The target is a head-tail joining protein from Brevibacterium.

Target sequence: MIGIHYTQTIQLVIATLVDVRGVPTPDWNNPTLIPVKSHVYYESTGLDDQGTSPGLVFTRQLTALMEPIEYDPRYTRIRWQGYDYTIDAPEVRFRYGKPIFQAVQLLGRAN

Starting minibinder sequence: GKIPVTDEQLNYILGKIRIALLEEYTKEDDPSDGKKIKRRFDKARKLFRGFDNPNVDDVLKQLSHFEEYIMADQ

All structures and binding effects described here are predicted by computation, not measured in a laboratory.

## Round 1: positions 11 and 27

The binder changes from N to S at position 11 and K to A at position 27, and the modelled interface deteriorates. In helix 1, N11 makes a backbone hydrogen bond with target H39, while loop residue K27 grazes target R95. The variant cannot be placed reliably on the target, and neither mutation can be blamed alone. The starting design remains the running best.

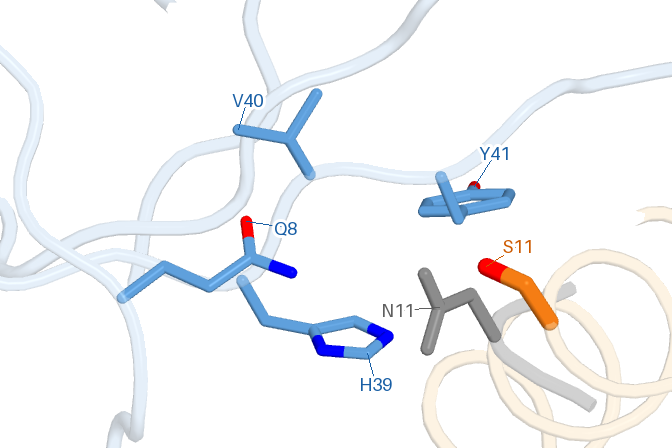
N to S at position 11, with the old side chain gray, the new one orange, and target Q8, H39, V40 and Y41 blue. Only one of the repeated predictions is pictured each time, with dashes for its possible hydrogen bonds; some don't hold up in repeat predictions, and the text doesn't count them.

## Round 2: positions 27 and 51

With K to W at position 27 and F to N at position 51, the design comes out behind in the prediction. Of these loop residues, K27 only brushes target R95 and F51 has no lasting target contact. Again no dependable pose emerges, and both mutations are dropped. Losing K27 is common to both rounds, but its effect is not isolated.

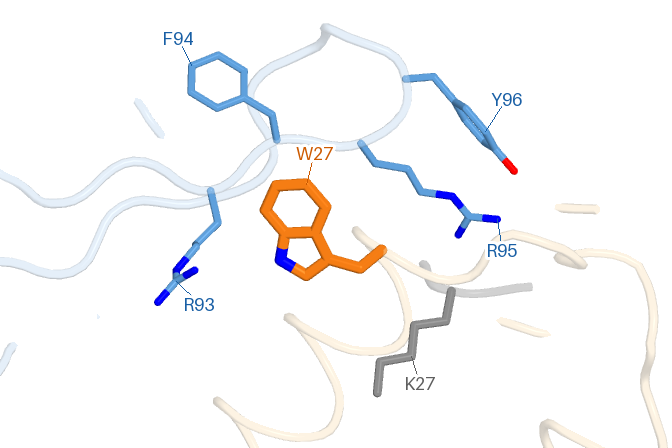
K to W at position 27, beside target R93, F94, R95 and Y96.

## Round 3: position 70

I to V at position 70 leaves the prediction about level. Neither side chain keeps contact with the target from this site in helix 3, which probably explains why trimming a carbon matters little. The running best retains I70.

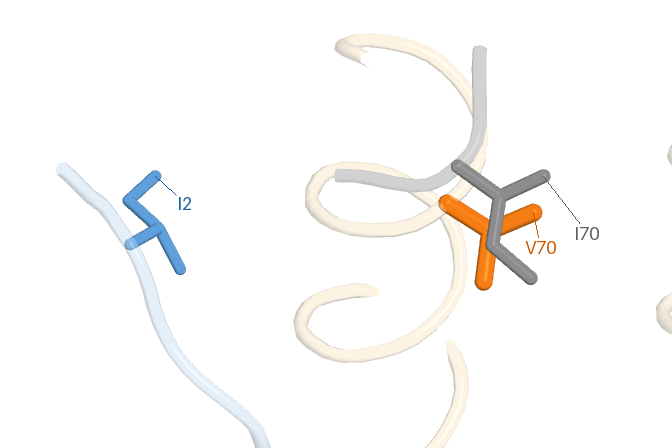
I to V at position 70, with target I2.

## Round 4: position 32

S to V at position 32 improves the modelled interface greatly. Serine at this loop site has no steady target contact, and valine only skims target R95. Elsewhere, however, binder D29 gains a hydrogen bond to the backbone of target Y96, the backbone of binder D30 bonds to target R95, and binder R18 bonds to target H39. Valine, being beta-branched, may restrict the loop to a shape that suits the target. This variant becomes the running best.

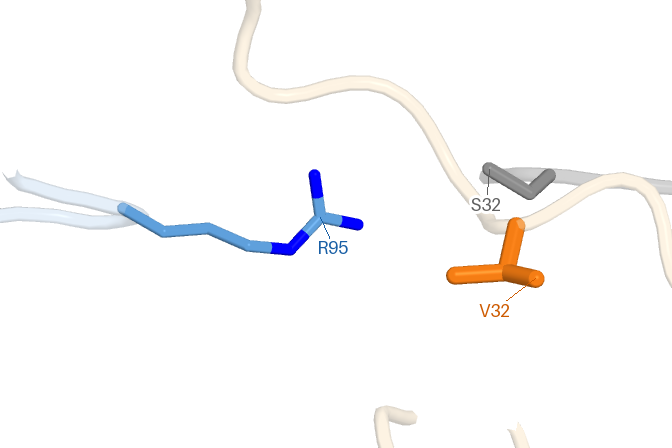
S to V at position 32 near target R95, with the old binder laid onto the new pose.

## Round 5: positions 8 and 66

Combining E to D at position 8 with F to Y at position 66 puts the design behind in the prediction. In helix 1, the shorter aspartate loses glutamate's light contact with target Y42. In helix 3, tyrosine rests against target I4, where F66 in the running best has no steady contact. The separate effects are unknown, and neither mutation is kept.

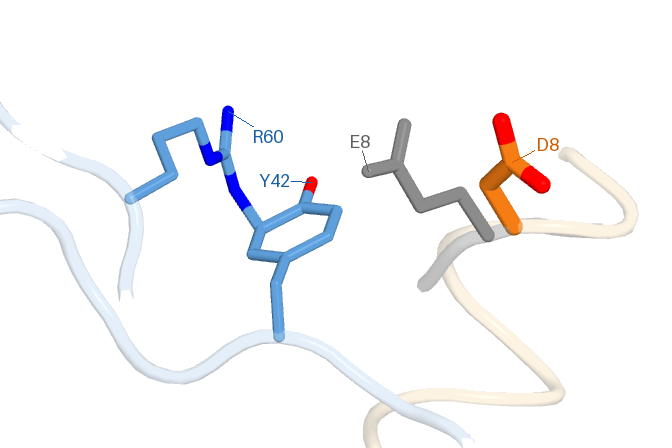
E to D at position 8, with target Y42 and R60.

## Round 6: position 29

The modelled interface deteriorates with D to W at position 29. The loop aspartate lies against target Y96 and hydrogen-bonds to its backbone, whereas tryptophan finds no stable partner. The backbones of binder E28 and D30 also lose their bonds to target R95, suggesting that the bulky ring unsettles the loop. Gains elsewhere, including a salt bridge from binder E23 to target R93, apparently fail to compensate. D29 stays.

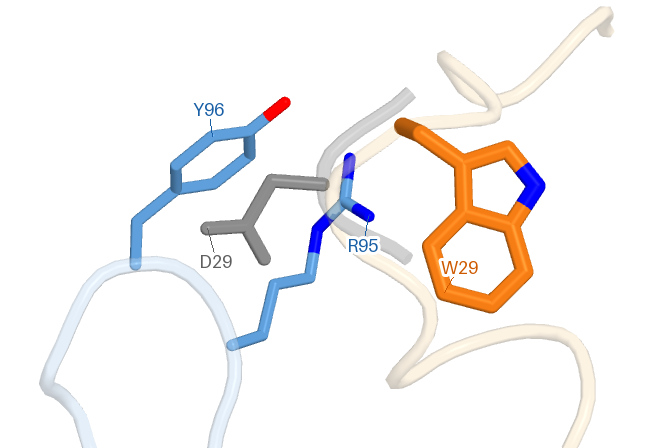
D to W at position 29, beside target R95 and Y96.

## Round 7: position 26

T to M at position 26 comes out behind in the prediction. This loop threonine nestles among target R93, F94, I100 and F101. Methionine keeps these partners except I100, while binder D29 loses its hold on target Y96. A longer side chain may fit poorly here and displace the adjoining loop. The running best keeps T26.

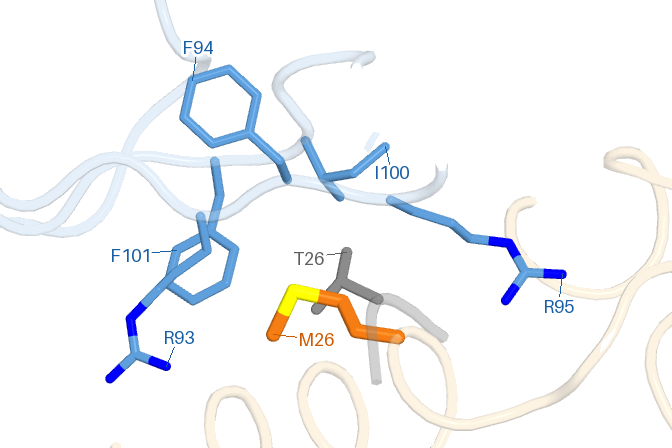
T to M at position 26, among target R93, F94, R95, I100 and F101.

## Round 8: position 19

With I to L at position 19, the modelled interface improves. Isoleucine in helix 1 contacts target L65, and leucine reaches target F101 as well. Binder R18 also settles against target Y6 and L65. Since leucine has the same size but branches farther from the backbone, a better shape match to this hydrophobic patch is the likely reason. L19 joins V32 in the running best.

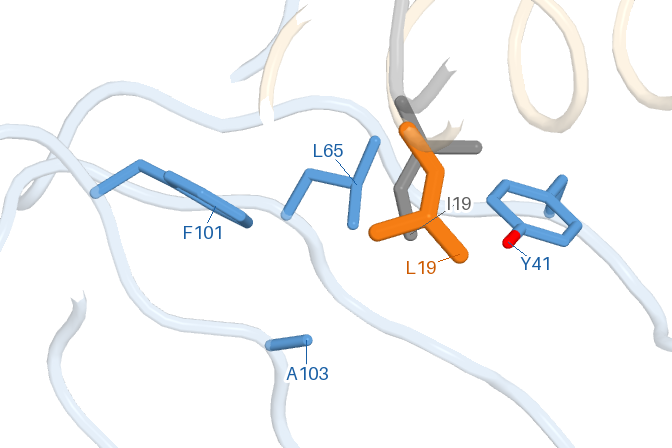
I to L at position 19, with target Y41, L65, F101 and A103.

## Round 9: positions 31 and 34

P to S at position 31 and G to F at position 34 together come out ahead in the prediction. In the loop, proline lightly touches target R95 and Y96, and serine only R95. In helix 2, phenylalanine adds a glancing contact with target R95 that glycine lacks.

The hydrogen bonds nearby shift: the backbones of binder E23 and T26 now engage target R93, while binder Y25, E28 and D29 lose bonds to target R95 or Y96. Replacing proline and glycine changes backbone flexibility and may let the loop resettle, although neither mutation can take sole credit. Both are carried forward.

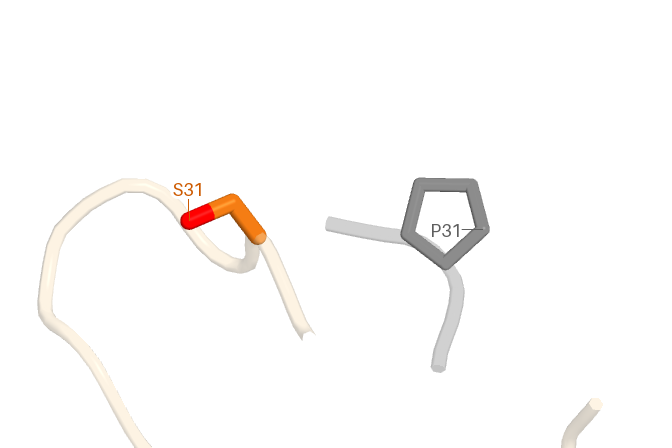
P to S at position 31, with the old binder laid onto the new pose and no target residue close enough to draw.

## Round 10: position 8

E to R at position 8 leaves the modelled interface about as good as before. Glutamate only grazes target Y42 and F58, while arginine lies against both. Binder Q9 and Y12 gain contact with target L56, but binder D30 loses hydrogen bonds to target R95 and Y96. Gains and losses may cancel, and E8 is retained.

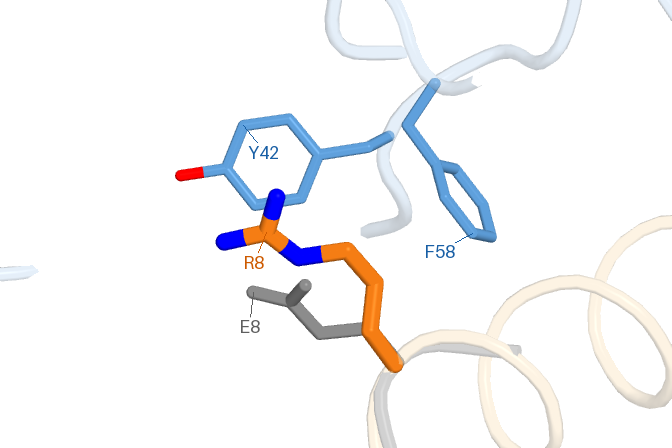
E to R at position 8, beside target Y42 and F58.

## Round 11: positions 25 and 62

Y to H at position 25, paired with Q to F at position 62, makes the modelled interface deteriorate sharply. In helix 1, tyrosine spans target R95 and I100, but the smaller histidine reaches only R95. In helix 3, phenylalanine trades glutamine's hydrogen bond and packing with target T7 for contact with target I2, I4 and H5. Binder L22 also loses target I4. Either mutation could be responsible, and both are discarded.

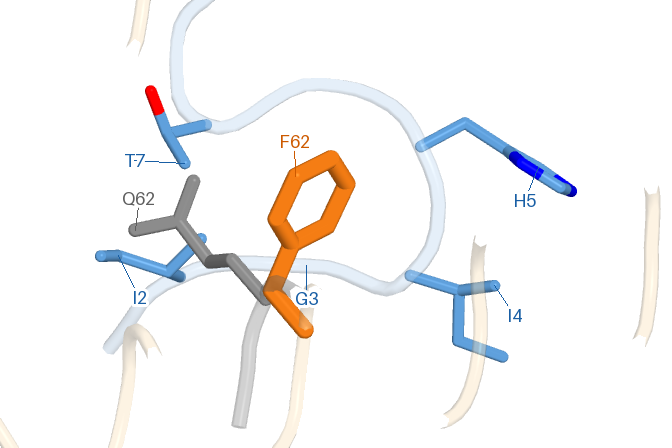
Q to F at position 62, with target I2, G3, I4, H5 and T7.

## Round 12: position 26

T to F at position 26 comes out far behind in the prediction. In the running best, threonine now hydrogen-bonds to target R93 through both backbone and side chain, in addition to its packing. Phenylalanine lacks the hydroxyl and is probably too large for the site, though the variant gives no trustworthy pose to inspect. T26 stays.

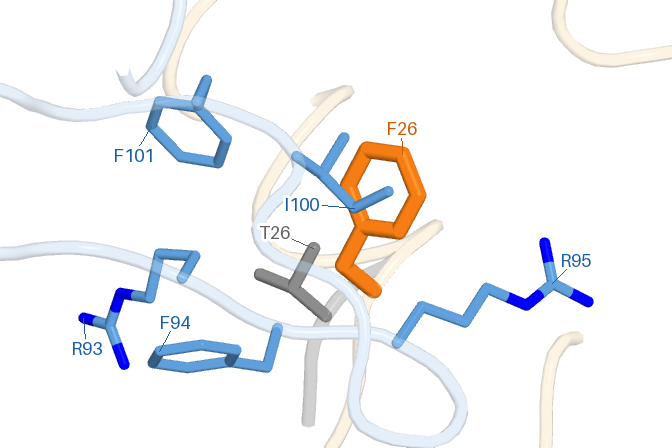
T to F at position 26, with target R93, F94, R95, I100 and F101.

## Round 13: positions 23 and 25

The modelled interface deteriorates greatly with E to K at position 23 and Y to R at position 25. In helix 1, E23 lies against target R93, and Y25 against target R95 and I100. The replacements put lysine beside target R93 and arginine beside target R95, so repulsion between positive charges is a plausible cause. Binder T26 also loses its hydrogen bonds to target R93. Each mutation's share is unknown, and the running best is unchanged.

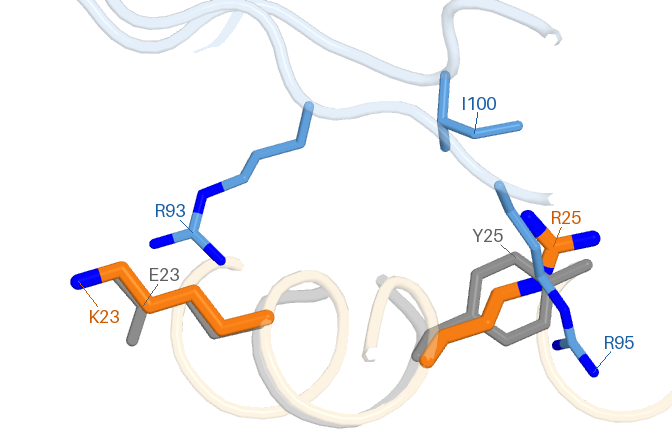
E to K at position 23 and Y to R at position 25, with target R93, R95 and I100.

## Round 14: position 30

After D to S at position 30, the design comes out behind in the prediction. The loop aspartate hydrogen-bonds to the backbone of target Y96, and its own backbone bonds to target R95. Serine still touches Y96 but makes neither bond, and binder E23 loses its grip on target R93. Serine's shorter, neutral side chain probably anchors the loop less well, and D30 is kept.

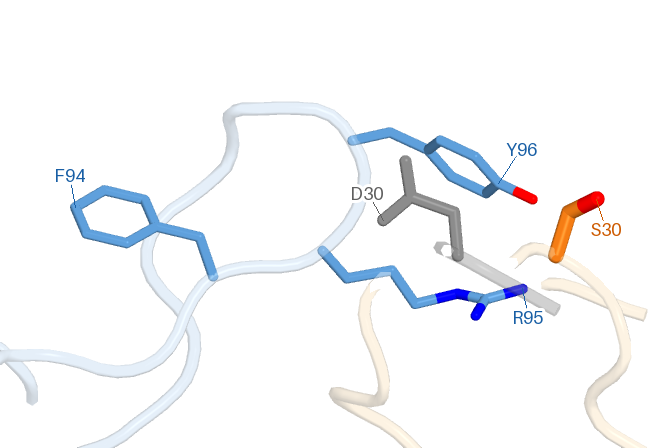
D to S at position 30, beside target F94, R95 and Y96.

## Round 15: position 22

L to K at position 22 causes a large deterioration in the modelled interface. This leucine in helix 1 sits against target I4 and F101, both hydrophobic. With lysine, the binder has no reliable placement, plausibly because burying a charge against such a surface is costly. The running best keeps L22.

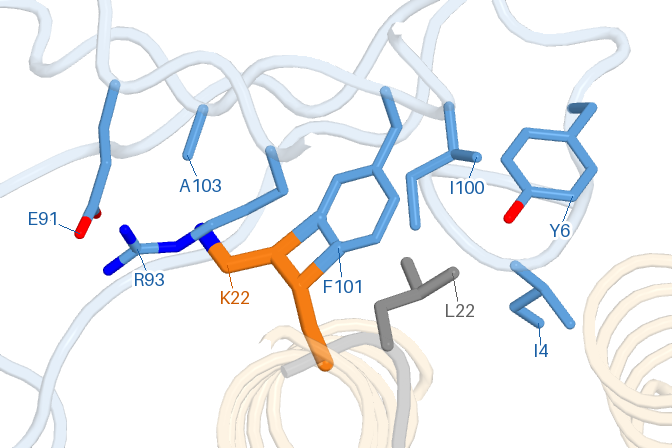
L to K at position 22, with target residues including I4, Y6, I100 and F101.

## Round 16: position 26

With T to W at position 26, the design falls far behind in the prediction. Threonine's bonds to target R93 and its fit against target F94, I100 and F101 give way to an uncertain pose. Methionine, phenylalanine and tryptophan all lose here, the rings most heavily, which suggests limited room. The mutation is not kept.

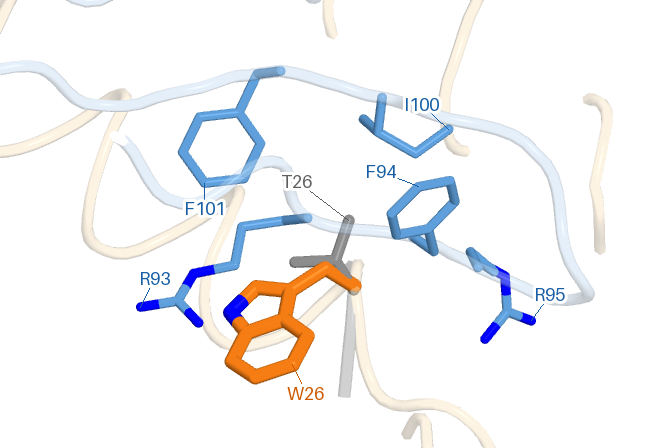
T to W at position 26, with target R93, F94, R95, I100 and F101.

## The overall best and what the target wants

The best design is that of round 9, which comes out far ahead of the start in the prediction and has a confidently modelled interface. It carries I to L at position 19, P to S at position 31, S to V at position 32 and G to F at position 34.

Final sequence: GKIPVTDEQLNYILGKIRLALLEEYTKEDDSVDFKKIKRRFDKARKLFRGFDNPNVDDVLKQLSHFEEYIMADQ

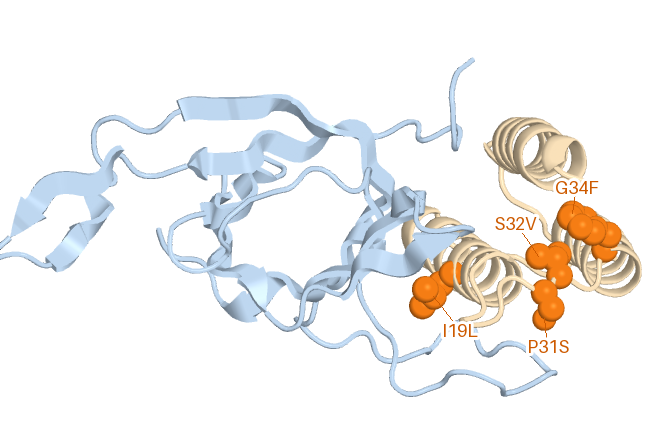
The whole final complex, with the target pale blue, the binder pale orange and side chains that differ from the start as orange spheres.

The predictions favor a binder whose first helix presents leucines at positions 19 and 22 to the hydrophobic target residues I4, L65 and F101. Alongside them, binder N11 and R18 hydrogen-bond to target H39, binder Y12 lies against target Y41 and F58, and binder K16 forms a salt bridge with target E43, though none of these is tested alone.

Around target R93, R95 and Y96, the favored design has glutamate at position 23, tyrosine at 25, a compact threonine at 26 and aspartates at 29 and 30. Valine at 32 and the pairing of S31 with F34 seem to help indirectly, by shaping the loop. In helix 3, polar Q62 bonds to target T7, aromatic F66 and Y69 cover target I4, and D73 pairs with target R95.

Arginine at position 8 and valine at 70 appear tolerated. The predictions argue against bulk at position 26, a charge at 22, positive side chains facing the target's arginines, and mutations that cost the loop its hydrogen bonds without replacing them.